The target is a DUF4843 domain-containing protein from Pedobacter.

Target sequence: MNKLIYKIAVLLISVSLVSCEKGLMTFDNKNADVYFSDAGRNIPALAFDSTYVSFSYAPKTMDSIKNIVVAVTGGLVDHDREYLLEVSPLSTAISGIHYEALPGKFVIKKNKLLDTIKLKIKKTPDMKTESFIIQFNLLTNENFGNVFKTRKITGKTISTISTKVKFDDIIKKPALWNDAYWGTFSRTKLFFMCEFLEIDPKYLDTGSSIALAEFSVFGKIVKRRLDELKAAGTPVLEDNGSEMKMGASS

Starting minibinder sequence: SEEKYRALRDVIASARRIIRAYRRYDEFTEEMRREIEEARRRLVEEASEYFTPEEIEEIVEYLYSMID

Predicted complex (target, then binder):
Amino acid sequence: MNKLIYKIAVLLISVSLVSCEKGLMTFDNKNADVYFSDAGRNIPALAFDSTYVSFSYAPKTMDSIKNIVVAVTGGLVDHDREYLLEVSPLSTAISGIHYEALPGKFVIKKNKLLDTIKLKIKKTPDMKTESFIIQFNLLTNENFGNVFKTRKITGKTISTISTKVKFDDIIKKPALWNDAYWGTFSRTKLFFMCEFLEIDPKYLDTGSSIALAEFSVFGKIVKRRLDELKAAGTPVLEDNGSEMKMGASS
Amino acid sequence: SEEKYRALRDVIASARRIIRAYRRYDEFTEEMRREIEEARRRLVEEASEYFTPEEIEEIVEYLYSMID
């Protein structure tokens, strides 16, 4: 009688211990949370949930790497922990075309609290006329929650579990563009002028000391070059096939 | 005096960009000479607030001596 009761009690204790351990492992993922490190910066004015990557004024650049850091709360652990990263269906960028395909698996390595995603953005011709977006969402799984969803900073709210990367190769009309001397702005004309004149395109956008004489000289010299090329049988064309022309004052 | 030194730097930088634009030509046509002269006149006009006419003439002569 007493030996049977003791054997039943030991069995019940053993089952309870196993259930308790598995239960604790199941709930531990709810005590640690994932978030994007850029949204969780200690200085609130430096925190952000979106990035703009531009290829403008850097025509020789072919690729750009954006590092996206995923961080976790809680302490270090002695084993690898997977986290779930989703590319949002709101994204307009195409994997393998606009960016290098991401890993199929995302991991916070043992003894680490961070993982760095290297987003390699590939410059493509369609970026000249269209901006592309990739949005990443952090989802919960067995290892991590996401209860730290938003953060209020300086009169706005940002996400800690979603981040957006916008990128393009759209060039804006430079602030110093002179229609009278240089005519209708186009990307093709800007780079033709700047290459021929040996000036950085940024000078025409941000140069604070451009002389009035330079507007006229640049217009007249580029016009002369266009006329020379046309006379040689190789007229310079705009993207639409029309002849490139300078302004009426040139 | 600080304004004069900044104005001198700006005039020199503008003149260098103008000279660079003409550098590809070994000789200047009369049309090019008129363009260069007009550019010189405009630079002088923009700088006249900070320099005497004699100082401006000296600056421009110095700048064009650097073409050769």
């Amino acid at each position: 009688m007493n030996k049977l009761i003791y054997k039943i009690a030991v069995l019940l204790i053993s089952v309870s211990l196993v259930s308790c351990e598995k239960g604790l492992m199941t709930f531990d993922n709810k005590n640690a949370d994932v978030y994007f490190s850029d949204a969780g910066r200690n200085i609130p004015a430096l925190a952000f949930d979106s990035t703009y990557v531009s290829f403008s004024y850097a025509p020789k650049t072919m690729d750009s790497i954006k590092n996206i850091v995923v961080a976790v709360t809680g302490g270090l652990v002695d084993h690898d922990r997977e986290y779930l990263l989703e590319v949002s269906p709101l994204s307009t960028a195409i994997s393998g075309i606009h960016y290098e395909a991401l890993p199929g698996k995302f991991v916070i390595k043992k003894n680490k609290l961070l993982d760095t995603i290297k987003l390699k953005i590939k410059k493509t011709p369609d970026m000249k006329t269209e901006s592309f977006i990739i949005q990443f969402n952090l989802l919960t799984n067995e290892n991590f929650g996401n209860v730290f969803k938003t953060r209020k900073i300086t009169g706005k709210t940002i996400s800690t579990i979603s981040t957006k990367v916008k990128f393009d190769d759209i060039i804006k009309k430079p602030a110093l563009w002179n229609d009278a001397y240089w005519g209708t702005f186009s990307r093709t004309k800007l780079f033709f002028m700047c290459e021929f004149l040996e000036i950085d395109p940024k000078y025409l956008d941000t140069g604070s000391s451009i002389a009035l004489a330079e507007f006229s000289v640049f217009g007249k010299i580029v016009k002369r070059r266009l006329d020379e090329l046309k006379a040689a049988g190789t007229p310079v064309l705009e993207d639409n096939g029309s002849e490139m022309k300078m302004g009426a004052s040139s | 005096s600080e304004e004069k030194y900044r104005a001198l730097r700006d005039v020199i930088a503008s003149a260098r960009r103008i000279i660079r634009a003409y550098r590809r030509y070994d000789e200047f046509t009369e049309e090019m000479r008129r363009e260069i002269e007009e550019a010189r006149r405009r630079l002088v006009e923009e700088a006249s607030e900070y320099f005497t006419p004699e100082e401006i003439e000296e600056i421009v002569e110095y700048l064009y001596s650097m073409i050769d």

All structures and outcomes described here are computed predictions, not experimental measurements.

## Mutant 1

The binder mutations Arg24Ala, Glu35Ile and Leu43Arg are together strongly disfavored by the calculation, and the starting design is kept. Originally, Arg24 in helix 1 lies against target Phe196. In helix 2, Glu35 touches target Lys220 and forms a salt bridge with target Arg224, while Leu43 rests on target Ala213. The mutant has no reliable pose. Isoleucine cannot form the salt bridge, but the other mutations may be equally responsible.

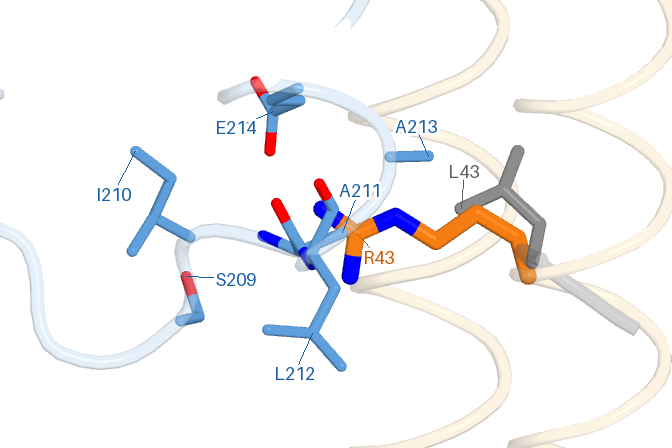
Leu43Arg overlaid on the earlier pose near target Leu212, Ala213 and Glu214, with the old side chain gray, the new one orange and target residues blue. Throughout, dashed lines are the polar contacts of just the one model drawn; the text counts only contacts that most of the models share.

## Mutant 2

Arg20Phe, Arg24Met and Arg42Gln come out behind the starting design in the prediction and are dropped. In helix 1, Phe20 loses the arginine's contact with target Glu198, whereas Met24 still meets target Phe196. In helix 2, Gln42 stays against target Ala213 but gives up a hydrogen bond to target Tyr181. New contacts, from binder Ala21 to target Phe218 and binder Arg23 to target Glu198, apparently do not compensate.

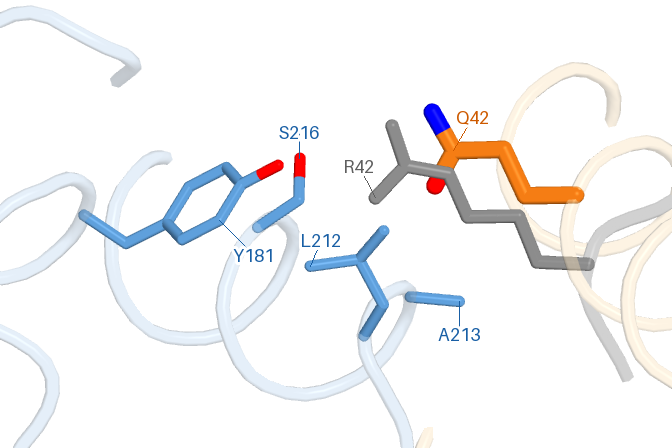
Arg42Gln with target Tyr181, Leu212, Ala213 and Ser216.

## Mutant 3

Ala21Ile with Tyr22Met is predicted to impair binding severely, and neither is retained. In the starting helix 1, Ala21 only grazes target Leu197 and Ile221, while the Tyr22 ring covers target Val217 and Ile221. The mutant cannot be placed with confidence. Crowding by the branched isoleucine and loss of the flat ring are both plausible causes.

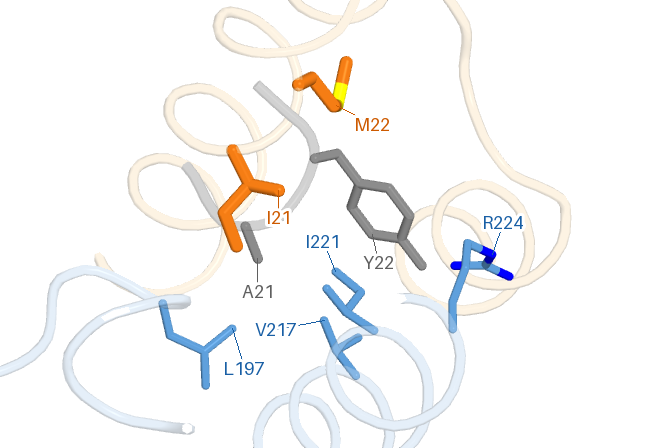
Ala21Ile and Tyr22Met overlaid on the earlier pose, with target Leu197, Val217, Ile221 and Arg224.

## Mutant 4

Tyr22Lys with Glu46Asn scores far below the starting design, which stays in place. No dependable pose emerges. Lysine would bring a charge to the nonpolar target Val217 and Ile221, previously covered by tyrosine. Asparagine shortens and neutralizes a helix 2 side chain that lay along target Ala211 and Leu212 and hydrogen-bonded to the backbone of the latter. Either change could weaken the fit.

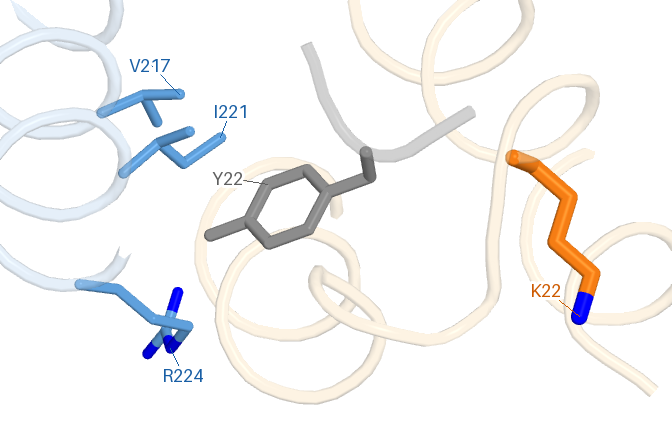
Tyr22Lys overlaid on the earlier pose, with target Val217, Ile221 and Arg224.

## Mutant 5

Ile56Arg is favored by the calculation and gives the best design so far. Neither side chain at this helix 3 position makes persistent contact with the target, so the effect is presumably indirect. Elsewhere, binder Arg20 gains a salt bridge with target Glu198, binder Arg24 settles against the same glutamate, and binder Ala21 meets target Phe218.

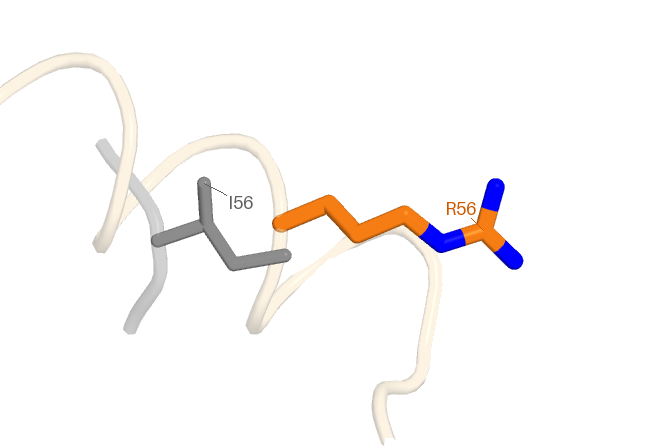
Ile56Arg, with no target residue near enough to be drawn.

## Mutant 6

Arg20Gln with Glu46Asp is expected to reduce affinity greatly relative to the best design so far, and the pair is discarded. Gln20 retains only a marginal contact with target Glu198 in place of the salt bridge. Glu46 hydrogen-bonded to the backbone of target Leu212 and Ala213, but Asp46 hardly reaches the former. Since aspartate keeps the charge, length probably matters here. Binder Arg42 also leaves target Ala213, while binder Arg17 gains packing against target Glu214.

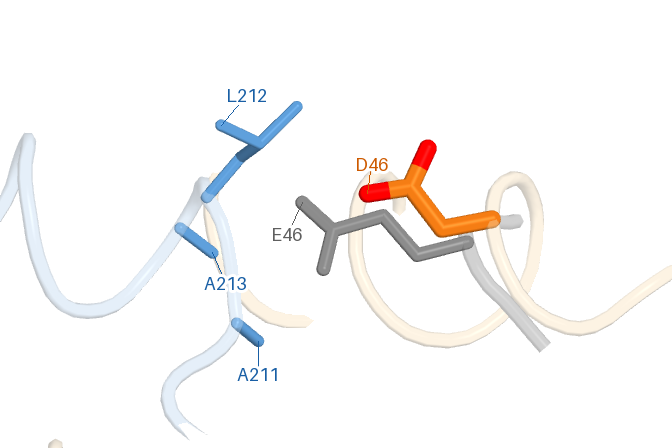
Glu46Asp with target Ala211, Leu212 and Ala213.

## Mutant 7

Ala47His scores below the best design so far and is not kept. This helix 2 position has no stable target contact with either residue. The salt bridge between binder Arg20 and target Glu198 disappears, but that distant change does not establish a cause.

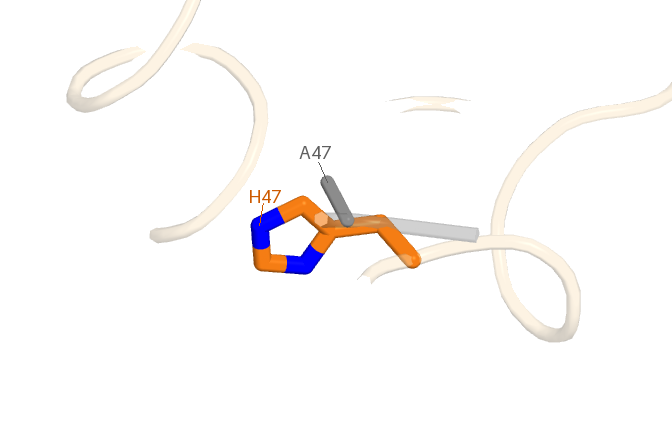
Ala47His, with the old binder overlaid on the new pose and no target residue within drawing range.

## Mutant 8

Ser14Tyr, Arg17Asn and Ala21Tyr, all in helix 1, are heavily disfavored by the calculation and are set aside. Beforehand, Ser14 hydrogen-bonds to target Glu214, Arg17 forms a salt bridge with that glutamate and a hydrogen bond to target Tyr203, and Ala21 touches target Phe218. The mutant's placement is uncertain. The tyrosines may be too bulky for sites held by small residues, and asparagine lacks arginine's reach and charge.

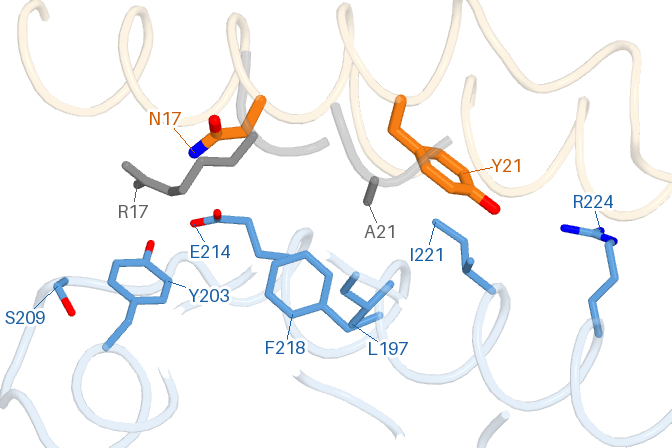
Arg17Asn and Ala21Tyr overlaid on the earlier pose, with target residues including Tyr203, Glu214 and Phe218.

## Mutant 9

Ser65Ala comes out about level with the best design so far in the prediction and is not adopted. Neither residue at this helix 3 site engages the target consistently. Binder Arg20 again loses its salt bridge with target Glu198, which suggests that this loss alone does not explain the Ala47His result.

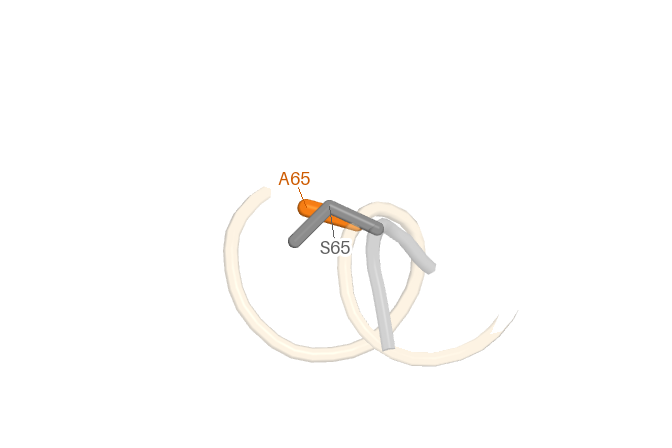
Ser65Ala, with no target residue close enough to appear.

## Mutant 10

Ile18Val, Arg24Thr and Glu35Gln are predicted to impair binding markedly, so the best design so far stands. No trustworthy pose is found. Valine trims a helix 1 side chain that rested on target Glu214 and Val217. Threonine removes an arginine that hydrogen-bonded to the backbone of target Phe196 and paired with target Glu198. Glutamine keeps the shape of Glu35 but lacks the charge that matched target Arg224. These effects cannot be separated.

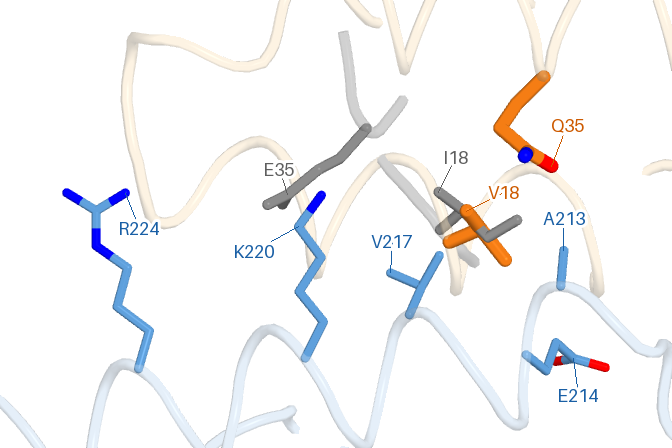
Ile18Val and Glu35Gln with target Ala213, Glu214, Val217, Lys220 and Arg224.

## Mutant 11

Glu37Lys, Arg42Gln and Tyr64Lys together are expected to enhance affinity, and all join Ile56Arg in the best design so far. Positions 37 in helix 2 and 64 in helix 3 have no lasting target contact before or after. Arg42 lay against target Ala213 and hydrogen-bonded to target Ser216, whereas Gln42 only brushes the alanine. The contacts do not explain the gain. Arg42Gln also appeared in the disfavored mutant 2, so it seems tolerated but cannot be given the credit.

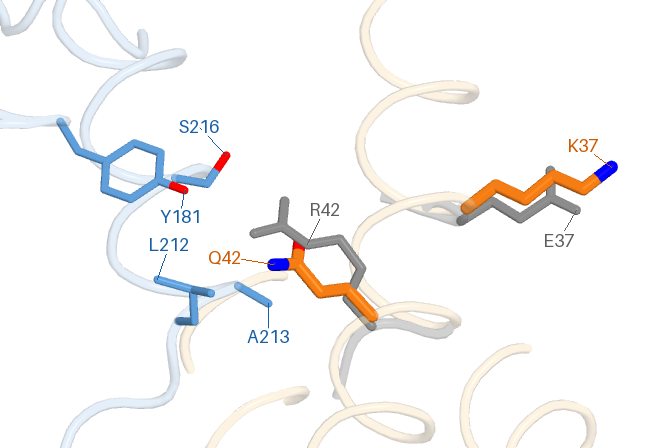
Arg42Gln and Glu37Lys with target Tyr181, Leu212, Ala213 and Ser216.

## Mutant 12

Arg17Asn with Glu35Arg falls far behind the best design so far in the prediction, and both are dropped. The mutant has no well-defined pose. Asn17 is probably unable to replace the arginine's links to target Tyr203 and Glu214. Arg35 would put a positive charge beside target Lys220 and Arg224, where glutamate supplied a complementary one.

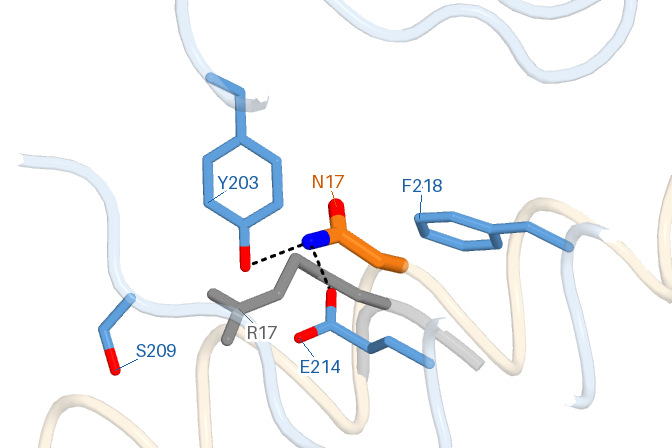
Arg17Asn with target Tyr203, Ser209, Glu214 and Phe218.

## Mutant 13

Glu35Phe alone is predicted to impair binding sharply and is not carried forward. The glutamate lay against target Lys220 and paired with target Arg224, and with phenylalanine the complex is no longer confidently modelled. This isolates position 35 as sensitive. The mutants containing isoleucine, glutamine or arginine here also fared badly, consistent with a need for negative charge.

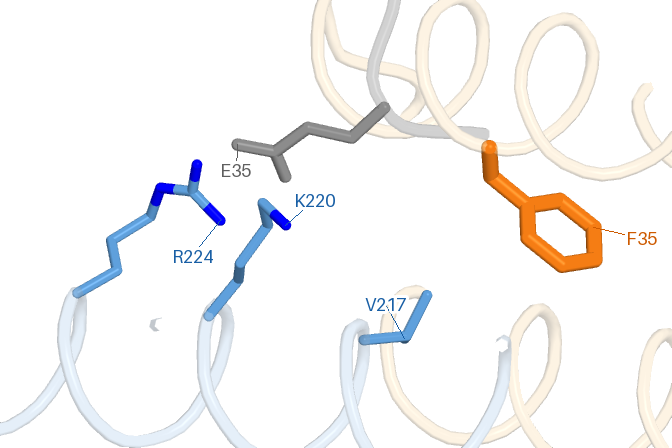
Glu35Phe overlaid on the earlier pose, with target Val217, Lys220 and Arg224.

## Mutant 14

Ser14Asn, Arg20Pro and Arg24Leu score far below the best design so far, which is unchanged. The pose becomes unreliable. Asparagine may not reproduce the close hydrogen bond from Ser14 to target Glu214. Arg20 had only a slight contact with target Glu198, but proline could disrupt helix 1 itself. Leucine might still pack near target Phe196 and Leu197, yet it cannot make the backbone hydrogen bond to the former or the salt bridge with target Glu198.

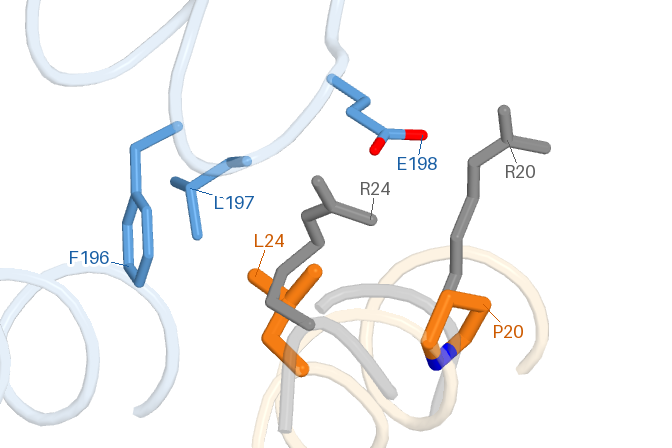
Arg24Leu and Arg20Pro with target Phe196, Leu197 and Glu198.

## Mutant 15

Tyr25Asp is strongly disfavored by the calculation, and the tyrosine stays. From the loop after helix 1, Tyr25 packs against target Phe196, Arg224 and Glu228 and hydrogen-bonds to that glutamate. Asp25 loses these contacts and sits close to target Glu228, so repulsion and lost packing probably both contribute. Binder Arg24 also stops packing on target Glu198, although binder Gln42 and Glu46 pick up contacts with target Leu212 and Ala211, respectively.

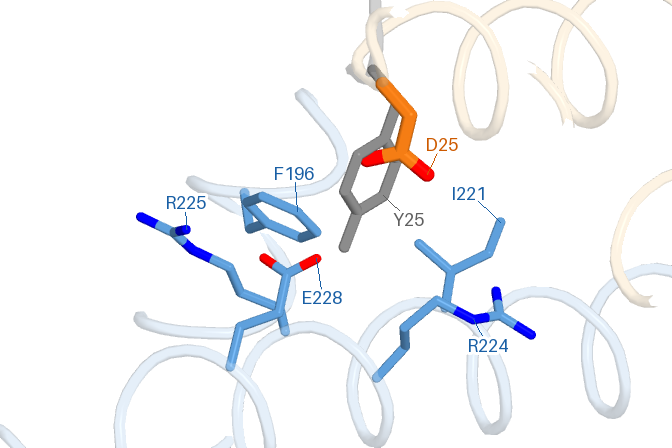
Tyr25Asp with target Phe196, Ile221, Arg224, Arg225 and Glu228.

## Mutant 16

Ile18Leu with Leu43Trp is expected to reduce affinity substantially, and neither is kept. Ile18 fits against target Ala213, Glu214 and Val217, and Leu43 meets the same alanine from helix 2. The mutant yields no credible pose. Both mutations preserve hydrophobic character, so altered branching or the bulk of tryptophan is a more likely cause.

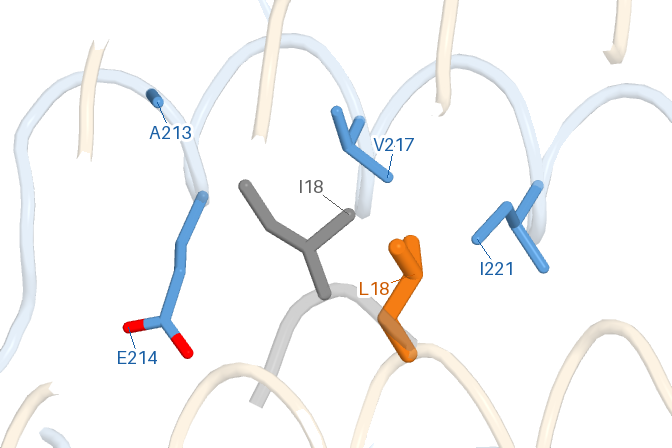
Ile18Leu with target Ala213, Glu214, Val217 and Ile221.

## Mutant 17

Val11Ile with Tyr25Met is predicted to improve binding, and the pair is carried into the best design so far. Position 11 in helix 1 has no regular target contact in either form. Met25 gives up the tyrosine's contacts with target Phe196 and Glu228 and lies against target Ile221 and Arg224. The pose shifts: binder Arg17 gains target Phe218, binder Ala21 moves from that ring to target Ile221, and binder Ile18 leaves target Ala213. Binder Asp26 also approaches the like-charged target Glu228.

The tyrosine's hydrogen bond thus appears dispensable. Methionine may suit this site because, unlike aspartate, it offers uncharged packing surface, although Val11Ile may also contribute.

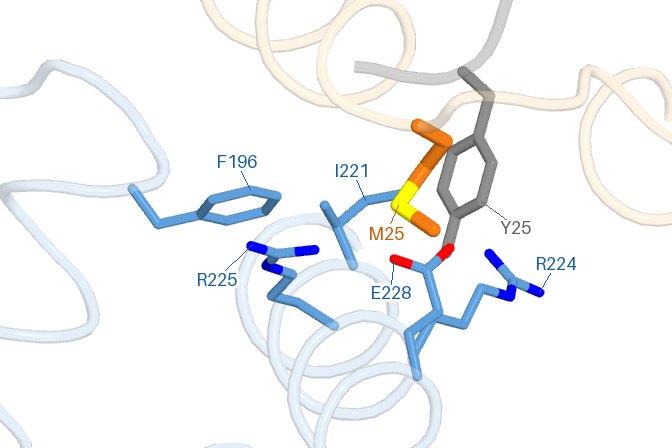
Tyr25Met, with the old binder overlaid on the new pose, beside target Phe196, Ile221, Arg224, Arg225 and Glu228.

## Mutant 18

Tyr5Val comes out behind the best design so far in the prediction and is not adopted. Neither residue at this helix 1 position holds a steady target contact, yet the pose moves. Binder Ile18 regains target Ala213, binder Ala21 returns from target Ile221 to Phe218, and binder Arg17 loses that ring. This partial reversal of the preceding shift may underlie the decline, but the contacts do not show how position 5 causes it.

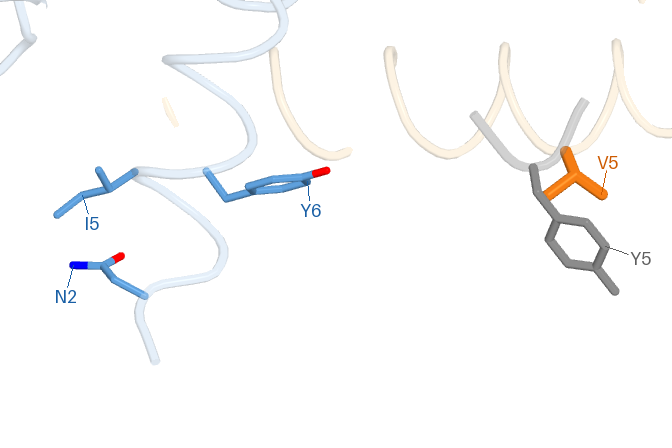
Tyr5Val with target Asn2, Ile5 and Tyr6.

## The final design

Mutant 17 is the best overall and scores far above the starting design, with a confidently predicted interface. It carries Val11Ile, Tyr25Met, Glu37Lys, Arg42Gln, Ile56Arg and Tyr64Lys.

Final sequence: SEEKYRALRDIIASARRIIRAYRRMDEFTEEMRREIKEARRQLVEEASEYFTPEEREEIVEYLKSMID

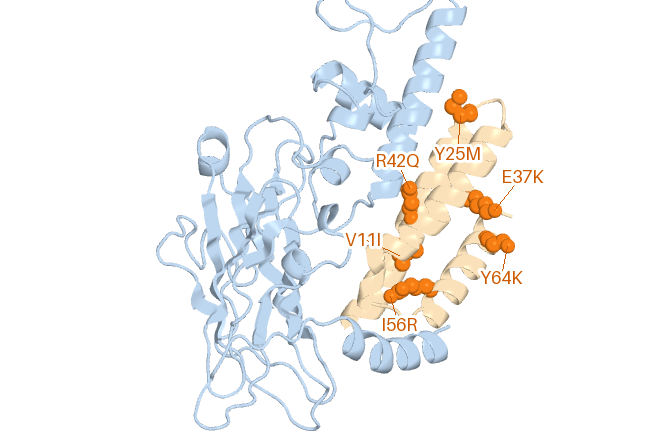
The final complex, with the target pale blue, the binder pale orange and side chains that differ from the start as orange spheres.

The predictions favor a binder that covers the target's helical patch at Ala213, Val217, Phe218 and Ile221 with closely fitting, largely nonpolar side chains. Binder Ile18, Ala21, Tyr22, Met25 and Leu43 fill this role. The modelled fit appears to suit a branched residue at 18, a small one at 21, an aromatic at 22, an uncharged packing residue at 25 and a medium-sized hydrophobe at 43.

Around this patch, the calculation favors complementary polar groups with the right reach. Binder Ser14 and Arg17 engage target Glu214, and the arginine also bonds to target Tyr203. Binder Arg24 links the backbone of target Phe196 to Glu198. Binder Glu31 and Glu35 pair with target Arg224, against which binder Met32 packs, and binder Glu46 reaches the backbone of target Leu212 and Ala213. Further contacts, never mutated directly, join binder Glu2 to target Lys118, binder Glu3 and Tyr50 to target Leu114, and binder Ser48 to target Asn42.

The clearest changes to avoid, each disfavored on its own, are aspartate at binder position 25 and phenylalanine in place of Glu35, followed by the less costly Tyr5Val and Ala47His. Combined mutations also argue, less conclusively, against added bulk at 14, 21 or 43, shorter side chains at 17, 24 or 46, and proline in helix 1. Positions without direct contact can move the prediction in either direction, and Ile56Arg is the one such change favored in isolation.